Biochemist: The target is a response regulator from Hyphomicrobiales, possibly just one domain of it, and the binder is a 65-residue minibinder.

Target: MNALLRLVPAGPPRRAGHIASKTTTEQPGNGHQRPSTVLVVEDEILIRMPVADYLRDCGYRVLEASNAAEAQALFRASEPIEIVFSDVNMPGGMNGFALAQWVRQEYPDVRIILTSGIASTARNAEQVCAEGSFLEKPYSYEALAAHIKRLLAAGV

Starting design: SISLRIEYGGETFVYEREGDAAFVYKEKDPNIALMFQVDEEITDEEEIKEEALEIVKEFAAFMSQ

Modelled complex:
Amino acid sequence: MNALLRLVPAGPPRRAGHIASKTTTEQPGNGHQRPSTVLVVEDEILIRMPVADYLRDCGYRVLEASNAAEAQALFRASEPIEIVFSDVNMPGGMNGFALAQWVRQEYPDVRIILTSGIASTARNAEQVCAEGSFLEKPYSYEALAAHIKRLLAAGV
Amino acid sequence: SISLRIEYGGETFVYEREGDAAFVYKEKDPNIALMFQVDEEITDEEEIKEEALEIVKEFAAFMSQ
């Protein structure tokens, strides 16, 4: 029904997590940092490999999983993972939302970005098909990398 | 870039648009976000607000399960 919608005027982006960033343009600390590890969970290799490669070019250590069970195994066997980037719609017994809940329960400091092939816009399949050219990539790599950077800056 | 705060169901959500992508998360729980693709050619403020509200409703329904 008619929810009361309150909007803040558009302006410069505010940092998530209420980080009180000063004028520092460098990484926190003294610059002796190892790369942060991003786990990419996506069942389609043609979607997974390009985003993983892009994030590696950005300087991240990237682990890949094709399903939730592989992701869980990597958590148990790998060095600490700082961010999970997962598709919501994965075949098998556990989807991306269920994986996210498990990660929050077992590894509460890990940040999670979920992506859905089903956009929340009111597009129907005919509109998508009529556009003809919109099956290339499901998301912007630059926007993803920018958001990852903000999430990591919000932490320790 | 466009950033909106949306009140829904007693919670405050943040919608951030960056290029052709947008992110939605709870203001009090930014460590889990939903990312989705948007048409960056749409700049009408009312259309953006309607899109953001629909996504917030969907995200809120998931987060309450």

How does it sit?

Structural biologist: The structures and every change in binding are computed predictions, unconfirmed by measurement. The binder's fourth strand pairs with the target's backbone at I112 and L114, and its M35 rests against target F85, Y139 and L144. Binder F23 and Y25 lie on the target helix bearing H147, and F62 meets target F97. Salt bridges join binder E16 and E18 to R150, and D29 to R104.

Biochemist: What does M35Y do?

Structural biologist: It is disfavored by the calculation, so the start remains our reference. Tyrosine keeps the strand pairing and hydrogen-bonds to the backbone of target S140, but trades Y139 for packing on I113 and T115. Flexible methionine may fit this largely hydrophobic spot better than a rigid ring.

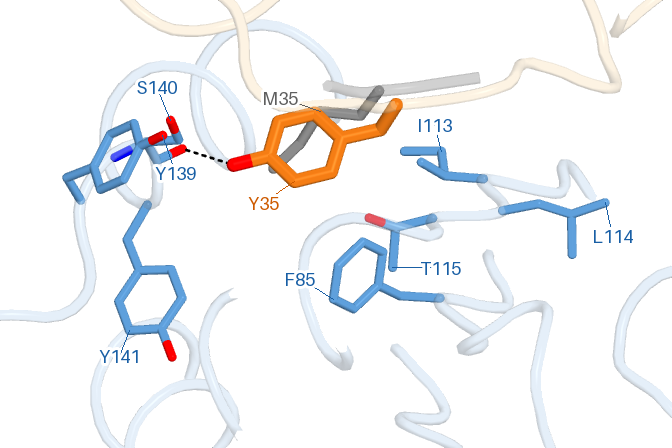
M35Y near target F85, I113 and Y139, with the old side chain gray, the new one orange and target residues blue. Here and below, any dashes link polar atoms that lie close in one sampled model; a bond that most other predictions lack is treated as absent in the text.

Biochemist: And A21L, A33Q, Q37T and S64A together?

Structural biologist: That mutant comes out ahead in the prediction and becomes the reference. The pose shifts. On the third strand, L21 covers target Y139, A143 and L144, where alanine only grazed the surface. Q33 keeps the backbone pairing, adds a hydrogen bond to target H147 and reaches L151. T37 settles against target R123 and Y139, while position 64 stays off the interface. Fuller packing may help, but no single edit can take the credit.

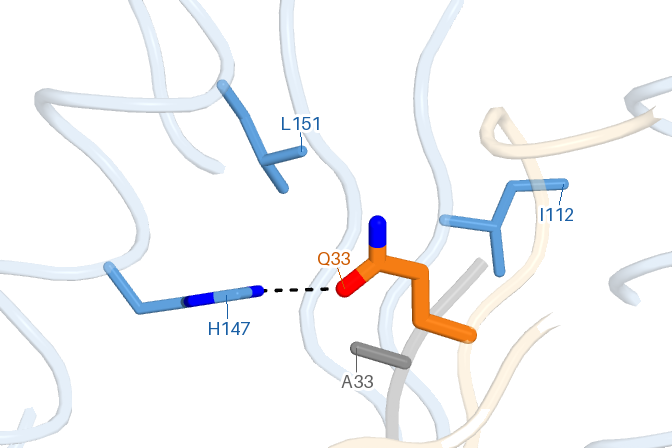
A33Q with target I112, H147 and L151.

Biochemist: What about L21A, I48P, E51D and F62Y?

Structural biologist: The prediction is about level, so the reference stays. Alanine gives up most of leucine's packing, Y62 still meets target F97, and helix positions 48 and 51 make no lasting contact. The pose shifts and binder M35 regains target L144, which may compensate.

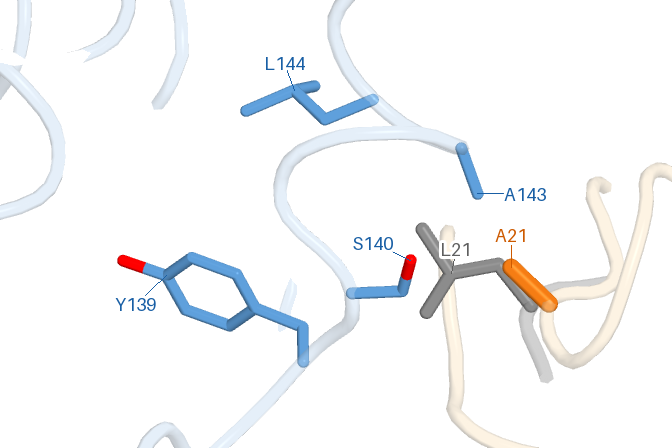
L21A with target Y139, A143 and L144.

Biochemist: L34M alone?

Structural biologist: The calculation favors it, and we carry it forward. This fourth-strand side chain keeps target L114 and now reaches S116, while a shift in pose brings binder F23 onto target L144. Methionine's longer, unbranched chain probably lets the surfaces settle together.

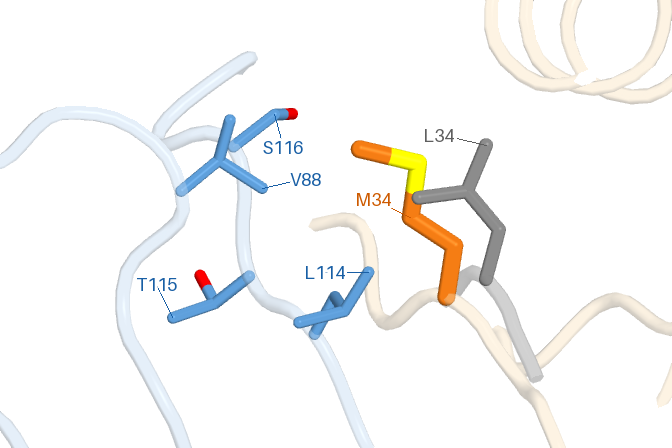
L34M with target V88, L114 and S116.

Biochemist: How do T37P, E41S, E50A and A61E fare?

Structural biologist: They come out about even, and none is kept. Proline loses threonine's faint touch near target Y139, and the other positions are off the interface. As the pose shifts, binder M63 gains target F97, while the first strand loses contacts with target L7 and V8.

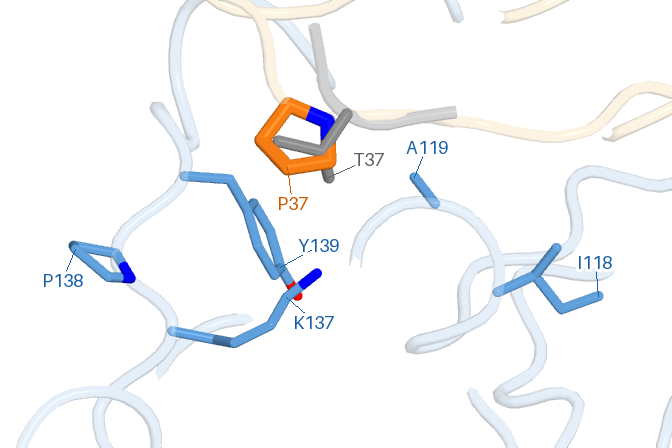
T37P with target K137, P138 and Y139.

Biochemist: G19E with E51L?

Structural biologist: This pair is favored by the calculation and joins the reference. Loop glycine 19 had no stable contact, whereas glutamate hydrogen-bonds to target S140 and packs against A143, despite the like charge of nearby E142. That plausibly explains the gain, though L51, which stays off the target, could contribute through the binder's helix.

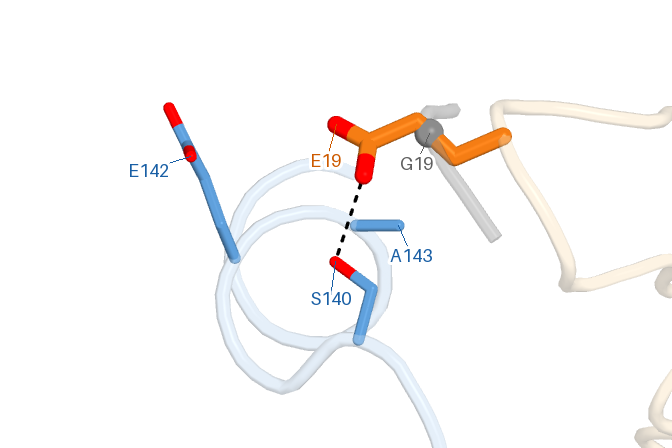
G19E with target S140, E142 and A143.

Biochemist: What happens with A60V?

Structural biologist: The prediction hardly moves, so alanine stays. Neither side chain engages the target from this helix position, although binder F62 loses its contact with target V88.

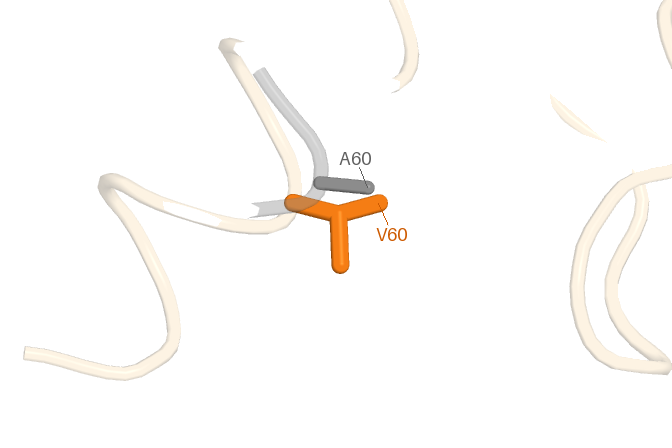
A60V, with no target residue close enough to draw.

Biochemist: Y8I and E18S?

Structural biologist: They come out behind in the prediction and are dropped. Position 8, on the first strand, has no lasting target contact either way. On the second strand, E18 packed on target A143 and formed a salt bridge with R150; short, neutral serine only brushes A143. The lost charge pair is the likely cost.

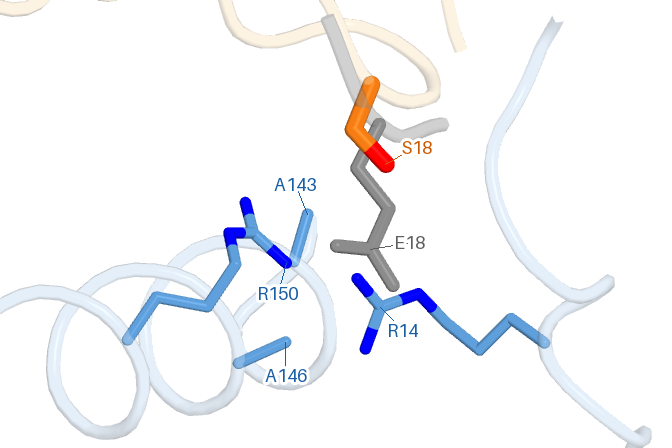
E18S with target A143, A146 and R150.

Biochemist: And I2M with F23M?

Structural biologist: The calculation strongly disfavors them, leaving the reference unchanged. F23 lay against target I113, L144 and H147, and methionine no longer reaches L144. Binder E18 and D20 lose packing too. Position 2 is off the interface, so I suspect the missing ring.

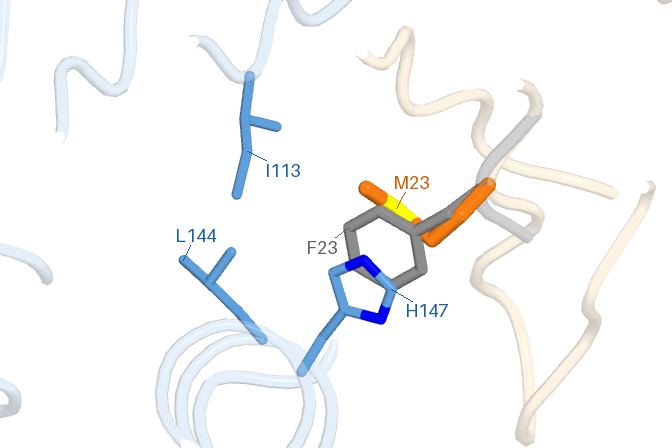
F23M with target I113, L144 and H147.

Biochemist: S3N with F23E?

Structural biologist: That mutant falls far behind in the prediction and is set aside. It has no reliable pose, so its contacts are unknown. S3 had paired with the backbone of target V8, and putting a charge into F23's largely hydrophobic site would probably be costly.

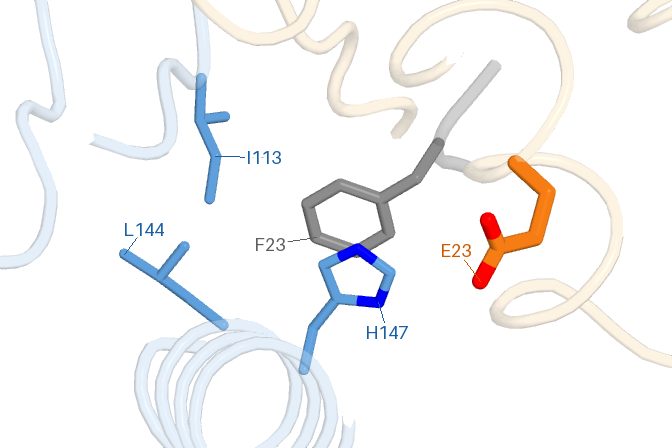
F23E laid onto the reference pose, with target I113, L144 and H147.

Biochemist: What of E19A and F23H?

Structural biologist: They are heavily disfavored by the calculation, and the reference holds. Histidine hydrogen-bonds to target H147 but leaves I113 and L144. The pose shifts, and both A19 and binder D20 lose hold of target S140. The new polar bond apparently cannot repay those losses.

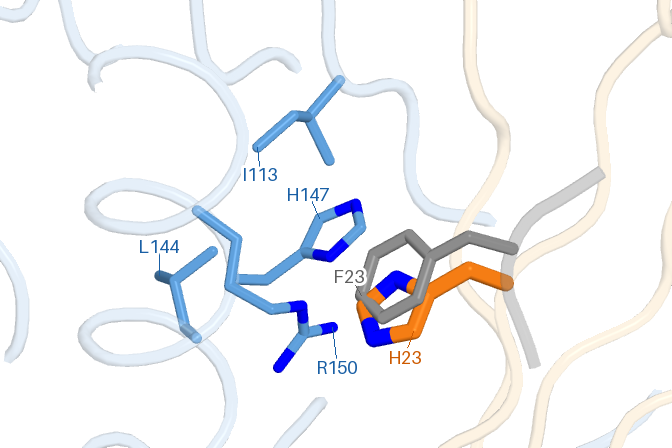
F23H with target I113, L144 and H147.

Biochemist: E7W, E18M, E19K and M34N?

Structural biologist: These come out far behind in the prediction, and none is adopted. No dependable pose emerges. E7 only skimmed the target's N-terminus, but the other edits replace side chains that engaged target R150, S140 and L114, so the damage may be shared.

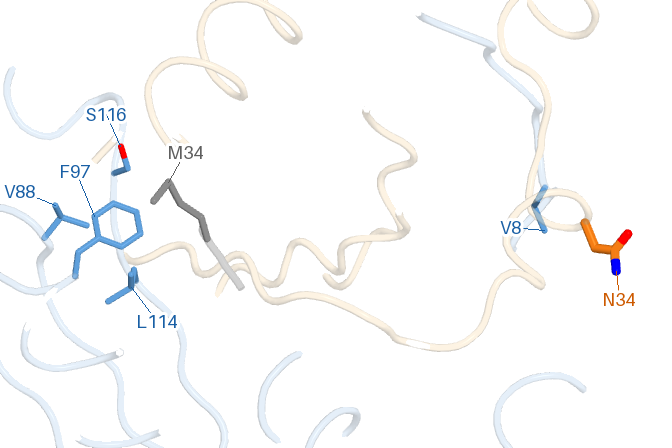
M34N laid onto the reference pose, with target V88, L114 and S116.

Biochemist: How about E18L with F23Y?

Structural biologist: The calculation disfavors the pair by a wide margin, so we keep the reference. Leucine cannot form the salt bridge to target R150 and only grazes A143 and A146. Tyrosine retains I113 and H147 but loses L144. Its hydroxyl may fit poorly, though the two effects cannot be separated.

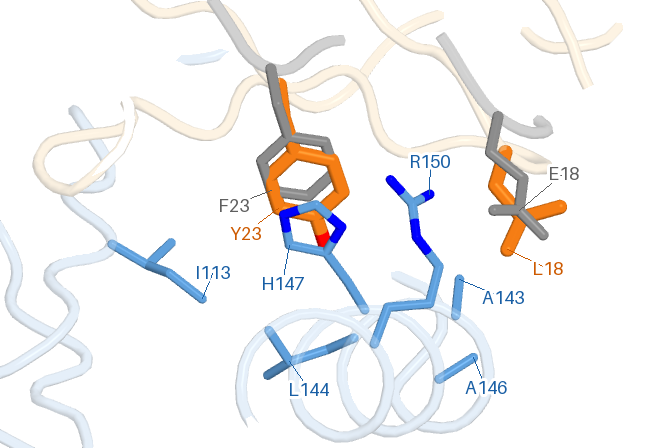
F23Y and E18L with target I113, L144, H147 and R150.

Biochemist: D20L and L21K?

Structural biologist: They land far behind in the prediction and are left out. The pose is too uncertain to read. Leucine lacks the carboxylate of D20, which hydrogen-bonded to the backbone of target S140, and lysine would bring a charge to the hydrophobic patch at Y139, A143 and L144. Either could hurt.

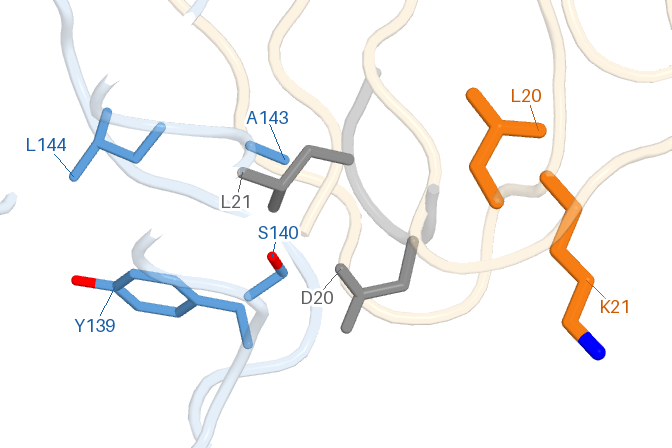
L21K and D20L laid onto the reference pose, with target Y139, S140, A143 and L144.

Biochemist: What does A52G do?

Structural biologist: It is disfavored by the calculation, so A52 stays. Neither residue holds the target, and the contacts offer no explanation. Glycine may loosen the binder's helix.

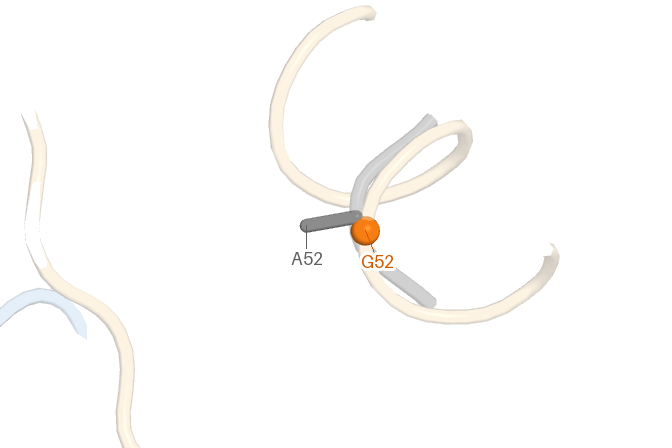
A52G, with no target residue near enough to draw.

Biochemist: And S3R, T37P, E45P and F62L?

Structural biologist: This mutant comes out behind in the prediction and is not kept. R3 loses the backbone pairing with target V8, and L62 keeps target F97 but loses V88. P37 gains target G117, while P45, in the helix, makes no steady contact. The losses seem to outweigh the gain.

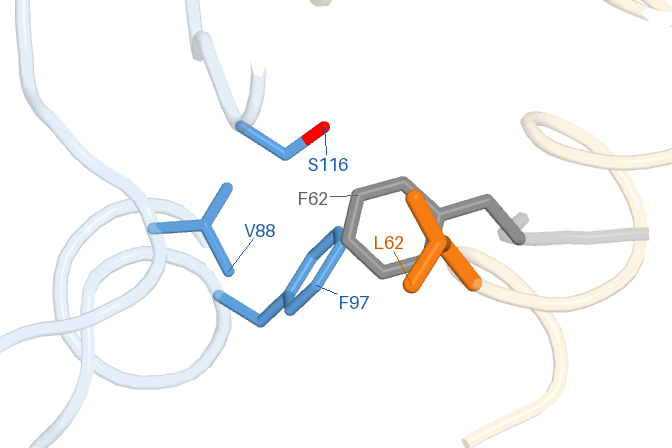
F62L with target V88, F97 and S116.

Biochemist: Which design is best overall?

Structural biologist: The one carrying G19E, A21L, A33Q, L34M, Q37T, E51L and S64A. It comes out far ahead of the start in the prediction, with a confidently modelled interface.

Final design: SISLRIEYGGETFVYEREEDLAFVYKEKDPNIQMMFTVDEEITDEEEIKELALEIVKEFAAFMAQ

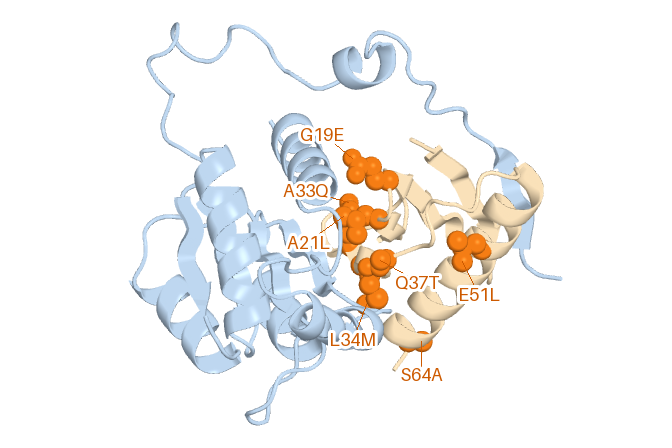
The final complex, target pale blue and binder pale orange, with side chains changed from the start as orange spheres.

Biochemist: So what does this target want from a binder?

Structural biologist: The predictions favor binder residues 31 to 35 pairing with the target strand from I112 to S116, with flexible, hydrophobic methionines at 34 and 35. They favor phenylalanine at 23, against target I113, L144 and H147: every replacement fared far worse, though always alongside another edit. Around that core, the best design has E18 facing target R150, E19 and D20 hydrogen-bonding to S140, Q33 reaching H147, and F62 on V88 and F97. Position 21 appears to suit a nonpolar side chain, and the binder's first strand adds backbone pairing near the target's N-terminus.

The predictions argue against tyrosine at 35 and glycine at 52 and, less directly, against charge at 21 or 23 or removing the acids at 18 to 20.